A nanobody against a TACK group Holliday junction resolvase

The target, a Holliday junction resolvase from the TACK group, or possibly one domain of it: MNRQYARGRAYEYKALIKLREEGWLAQRSAASHSPIDIFAGKGAQTVLIQIKSGKARVKEADRQVLREWAQAFNAKAEIWHFQKRKAISVELVFP

The starting nanobody: DVQLVESGGGLVQPGGSLRLSCAASESVFSINHMAWYRQGPGEQRELVAVIFSGGATDYADSVKGRFTISRDNAKNMVYLLMSNLRPEDTAVYYCNRLSPGPWGQGTQVTVSS

The site spans a target helix carrying K18 and E22, strands carrying W80, S89 and V90, and the loop from R85 to I88. The nanobody, numbered sequentially along its chain, engages it mainly through CDR2, where the backbone of residues 53 to 56 hydrogen-bonds to target E22. Framework L47 and D61 meet the loop. Every structure and outcome here is computed, and nothing has been measured. Each mutant is built on the best design so far, the incumbent, and compared with it.

1. V28I changes a CDR1 residue with no steady target contact, and A56T a CDR2 residue lying against target E22. The modelled interface improves greatly, and both edits are kept. T56 hydrogen-bonds to target K18 and E22 and packs against E21 and E22, while binder D58 loses its salt bridge to K18. I28 still makes no steady contact, so threonine, offering both a hydroxyl and a methyl, is the likelier contributor.

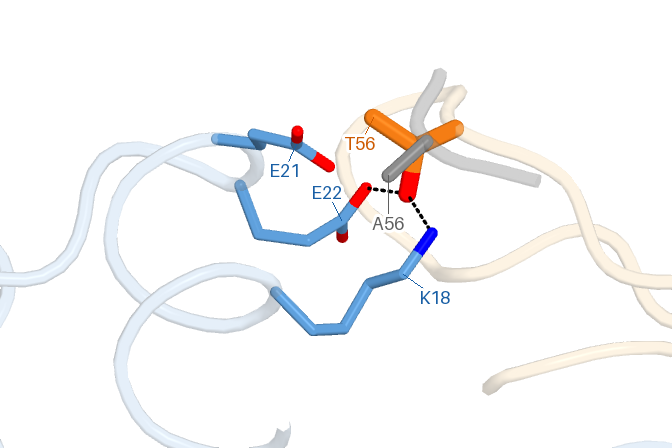
A56T beside target K18, E21 and E22, with the old side chain gray, the new one orange and target residues blue. Only one of the repeated predictions is pictured each time, with dashes for its possible hydrogen bonds; the text follows the consensus of the predictions, so the two can differ.

2. I31V shortens a CDR1 residue that grazes target K76, and Y59L replaces a CDR2 tyrosine that brushes K86 and A87. The mutant is predicted to bind more tightly and becomes the incumbent. V31 and L59 remain marginal to the interface, so the contacts do not explain the gain.

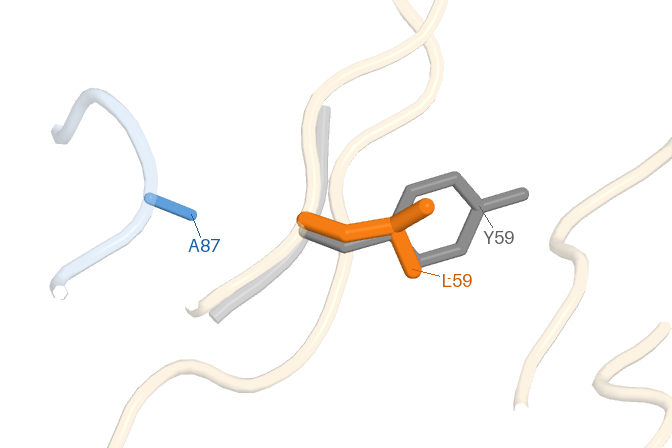
Y59L next to target A87.

3. S53T adds a methyl where the binder backbone bonds to target E22. D58N neutralizes an aspartate that rests on target A87 and I88 and hydrogen-bonds to the I88 backbone. The modelled interface deteriorates sharply, leaving no reliable pose. An amide may be a poorer partner for that backbone than a carboxylate, but this pair alone cannot separate the edits.

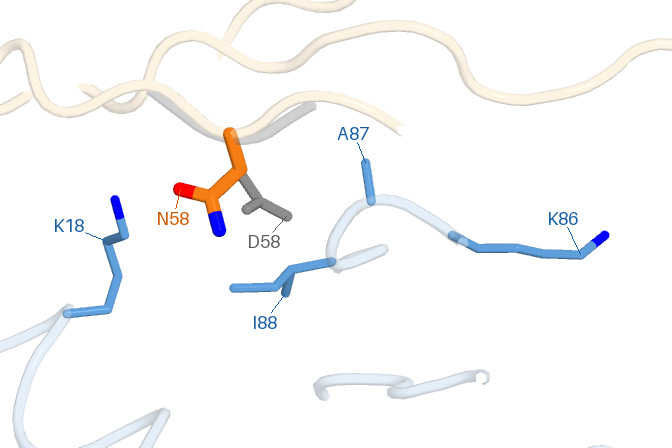
D58N, overlaid on the incumbent's pose, near target K18, K86, A87 and I88.

4. F52Q removes a CDR2 ring that lies against target K18, E22, W80 and I88, while S53H enlarges its neighbour in the E22-binding turn. Predicted binding is far weaker, and no convincing complex forms. Glutamine probably cannot replace the ring's broad nonpolar surface, and histidine may crowd the turn.

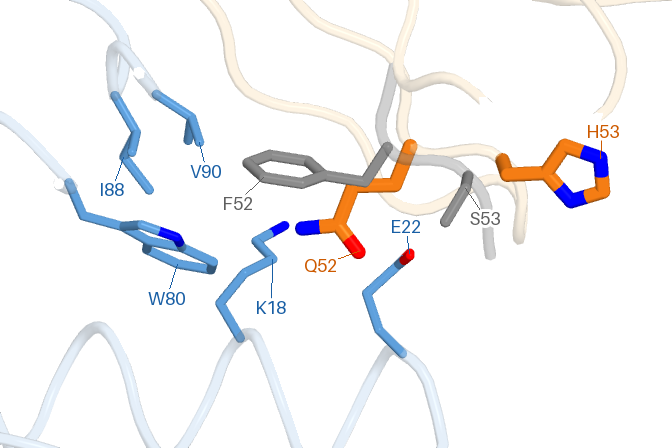
F52Q and S53H on the incumbent's pose, with target K18, E22, W80, I88 and V90.

5. T56L exchanges the hydroxyl bonded to target K18 and E22 for hydrocarbon, and L59P puts proline at the fringe by A87. The modelled interface deteriorates badly, and the nanobody's placement becomes uncertain. Leucine cannot make those side-chain hydrogen bonds, and proline could distort the backbone beside binder D58.

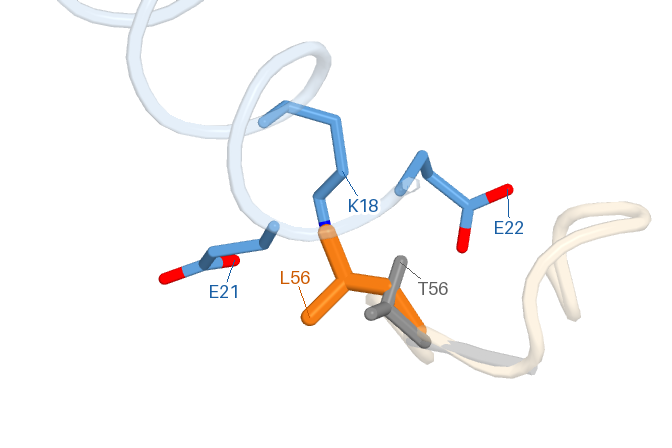
T56L on the incumbent's pose, facing target K18, E21 and E22.

6. S53T returns at the turn around target E22, now with L98V, which trims a CDR3 residue resting on target V90. The modelled interface improves, and both edits carry forward. T53 and V98 keep their predecessors' contacts, while in CDR1 the V31 backbone gains a hydrogen bond to target K76 and H33 gains one to E78. A smaller residue 98 may let CDR1 settle closer. Since T53 is tolerated here, D58N becomes the main suspect in mutant 3.

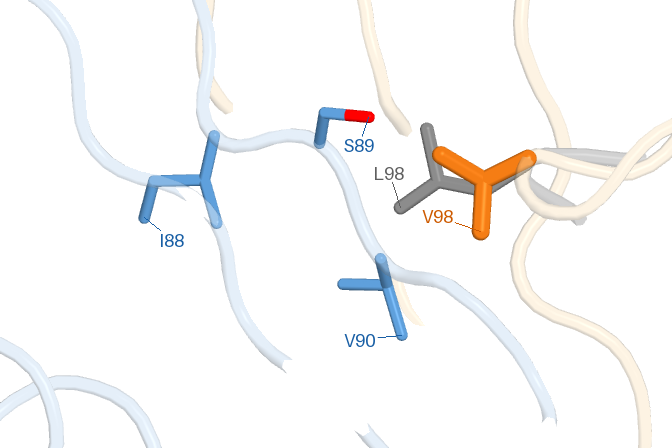
L98V alongside target I88, S89 and V90.

7. F52E puts a charge in place of the ring against target W80 and I88, and D58S shortens the residue bonded to the I88 backbone. This mutant is predicted to bind far more weakly and has no dependable pose. A carboxylate beside target E22 is probably unfavourable, and serine may not reach I88.

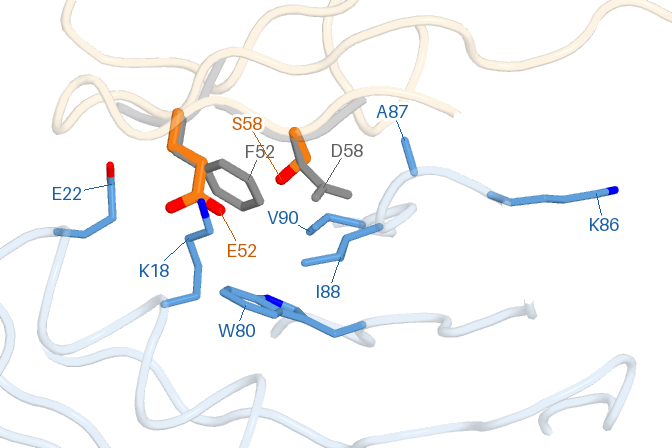
F52E and D58S on the incumbent's pose, with target K18, E22, W80, A87 and I88.

8. F52T places a small branched residue at the ring's site by target W80, while D58E lengthens the acid that meets I88. The modelled interface deteriorates severely, with no settled arrangement. Threonine would leave much of the ring's space empty, and glutamate, though it preserves the charge, may misplace the carboxylate.

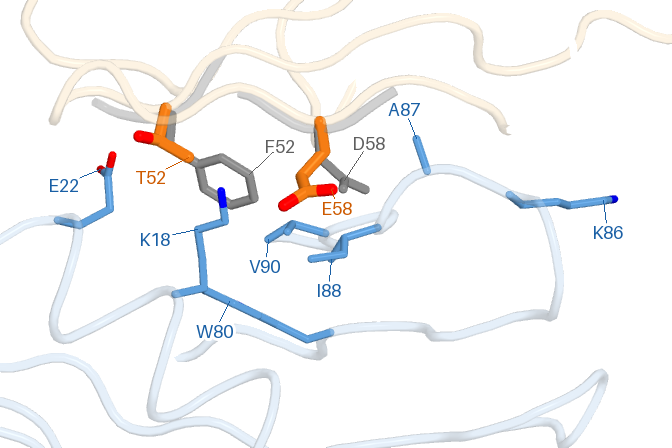
F52T and D58E on the incumbent's pose, among target K18, E22, W80, A87 and I88.

9. F52V offers target W80 and I88 a small hydrophobe, and T56E makes an acid of the threonine contacting K18, E21 and E22. Predicted binding weakens greatly, and the pose is undefined. Valine likely underfills the site, while any attraction of E56 to K18 could be outweighed by the neighbouring target glutamates.

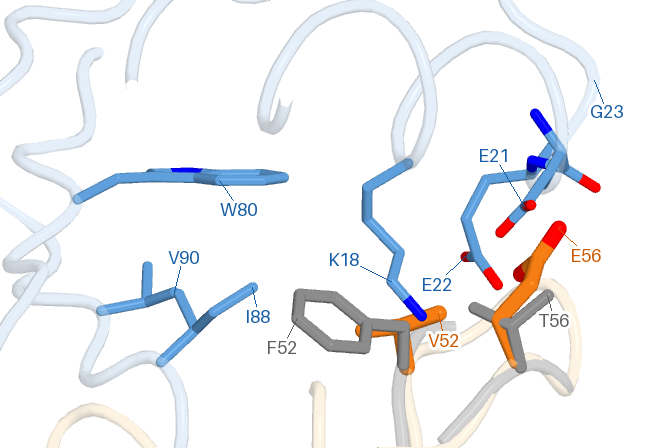
F52V and T56E on the incumbent's pose, with target K18, E21, E22, W80 and I88.

10. T56S removes the methyl from the residue against the target helix. S99E replaces a CDR3 serine that packs on target E91 and L92 and bonds to the L92 backbone. The modelled interface deteriorates substantially, although a pose survives. S56 still hydrogen-bonds to E22 but loses the K18 bond and the packing, and E99 keeps only its packing on L92. Binder V98 gains contact with target S89, while V31 releases K76. The methyl may help seat residue 56, and target E91 may repel E99, so either edit could be responsible.

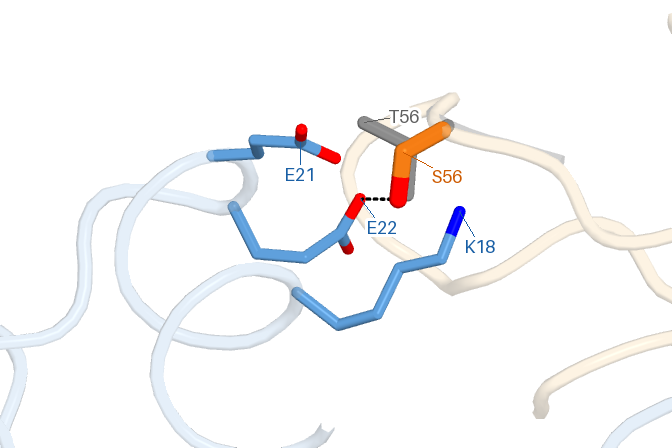
T56S beside target K18, E21 and E22.

11. F52I substitutes an aliphatic side chain for the ring against target W80 and I88, and L59M alters the slight contact with A87. The mutant is predicted to bind much more weakly, without a credible pose. With position 59 so peripheral, the likelier reading is that position 52 needs shape as well as hydrophobicity.

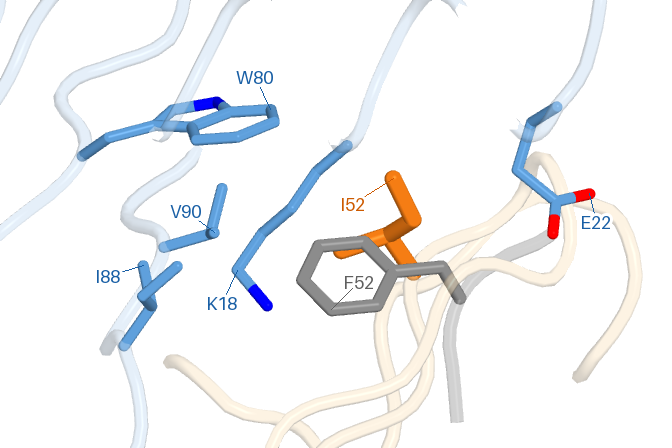
F52I among target K18, E22, W80, I88 and V90.

12. H33N replaces the CDR1 histidine that bonds to target E78 and lies on V90. G55H adds a side chain where the binder backbone meets E22. The modelled interface deteriorates markedly, and docking is unreliable. Asparagine may fall short of E78, or the turn may need a conformation that favours glycine.

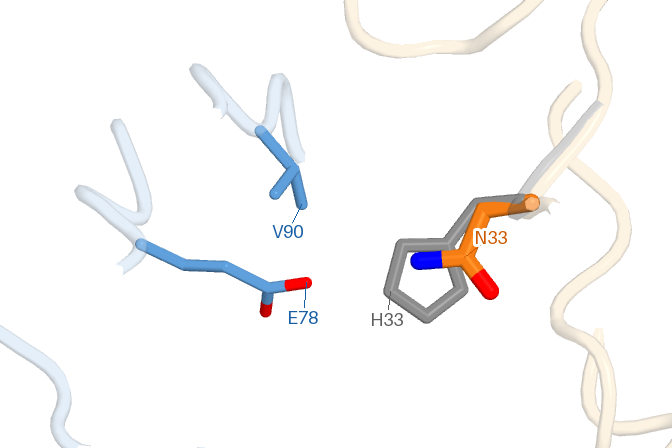
H33N on the incumbent's pose, near target E78 and V90.

13. D58I makes the residue bonded to the target I88 backbone nonpolar, and L59I shifts the branch of its neighbour near A87. Predicted binding is far weaker, with no trustworthy complex. Isoleucine cannot supply the aspartate's hydrogen bond, which seems the more probable cost.

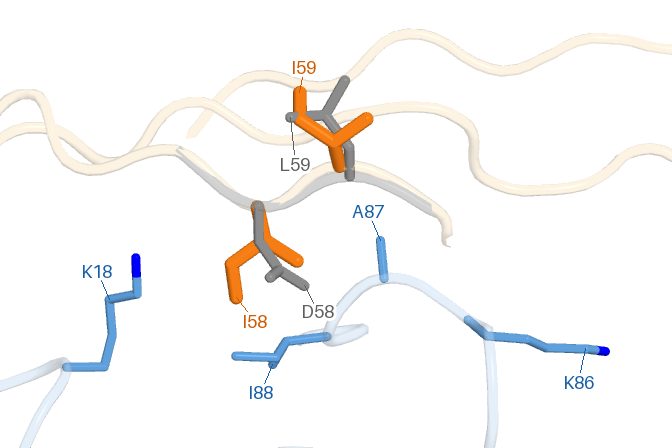
D58I and L59I on the incumbent's pose, with target K18, K86, A87 and I88.

14. F52V again shrinks the contact with target W80 and I88, this time with L59V at the edge by A87. The modelled interface deteriorates steeply, and no clear pose emerges. Valine now accompanies a large loss with two different partners, strengthening the suspicion that the ring matters.

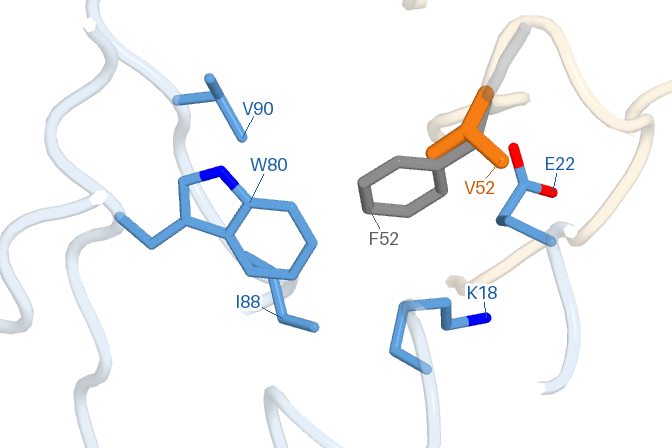
F52V on the incumbent's pose, surrounded by target K18, E22, W80, I88 and V90.

15. F52Y adds a hydroxyl to the ring against target W80, and S99K puts a long cation in place of the serine by E91 and L92. The mutant is predicted to bind far more weakly, and its position is unresolved. The hydroxyl may find no room, or lysine may forfeit the L92 backbone bond despite complementing E91.

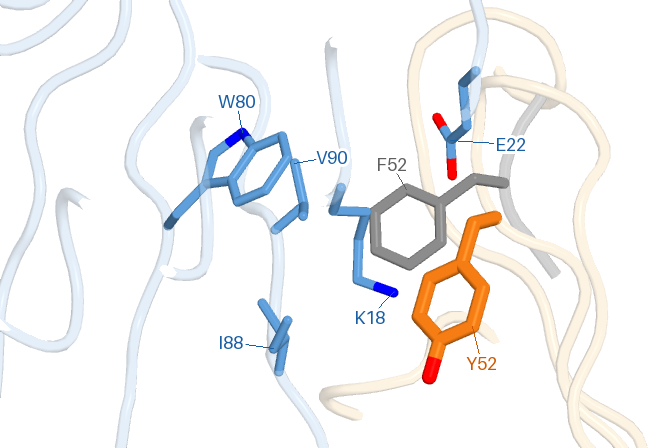
F52Y with target K18, E22, W80, I88 and V90.

16. F52N swaps the ring on target W80 and I88 for a short amide, and G54T puts a branched residue in the turn around E22. The modelled interface deteriorates heavily, giving no reliable placement. Lost packing and a strained turn are both plausible causes.

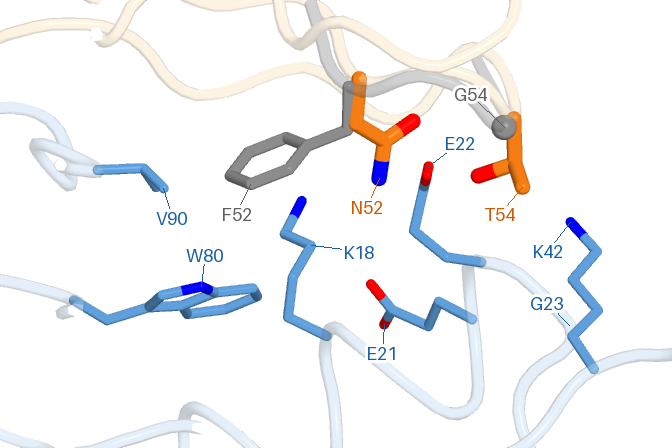
F52N and G54T on the incumbent's pose, near target K18, E21, E22 and W80.

The best design is mutant 6, carrying V28I, I31V, S53T, A56T, Y59L and L98V, and it is predicted to bind far more tightly than the start.

Its sequence: DVQLVESGGGLVQPGGSLRLSCAASESIFSVNHMAWYRQGPGEQRELVAVIFTGGTTDLADSVKGRFTISRDNAKNMVYLLMSNLRPEDTAVYYCNRVSPGPWGQGTQVTVSS

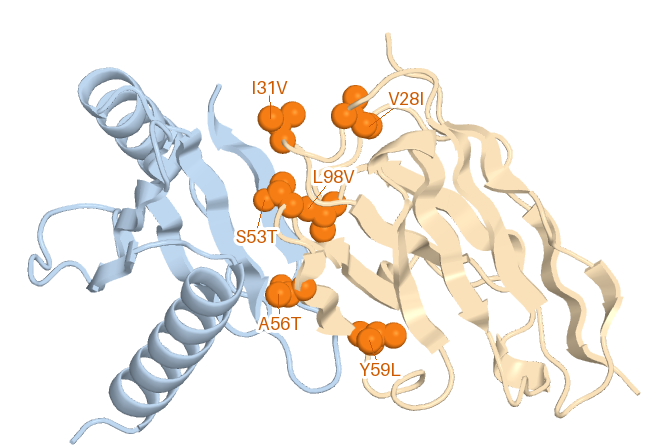
The final complex, with the target pale blue, the binder pale orange and side chains that differ from the start as orange spheres.

Against this target, the predictions favor a CDR2 turn whose backbone bonds to target E22, with glycines at binder positions 54 and 55. They favor phenylalanine at 52 against target K18, W80 and I88, threonine at 56 for hydrogen bonding and packing on the helix, and aspartate at 58 for the I88 backbone. Along the target strands, they favor histidine at 33 for E78, a compact hydrophobe at 98 for V90, and serine at 99 for L92, with framework L47 and D61 retained at the loop.

They disfavor replacing F52, even with tyrosine, changing the length or charge of D58, giving up threonine at 56, adding bulk at the glycines, and placing long charged residues at 99. Every edit came paired with another, so these preferences are inferences, best supported at 52, 56 and 58, where several different replacements point the same way.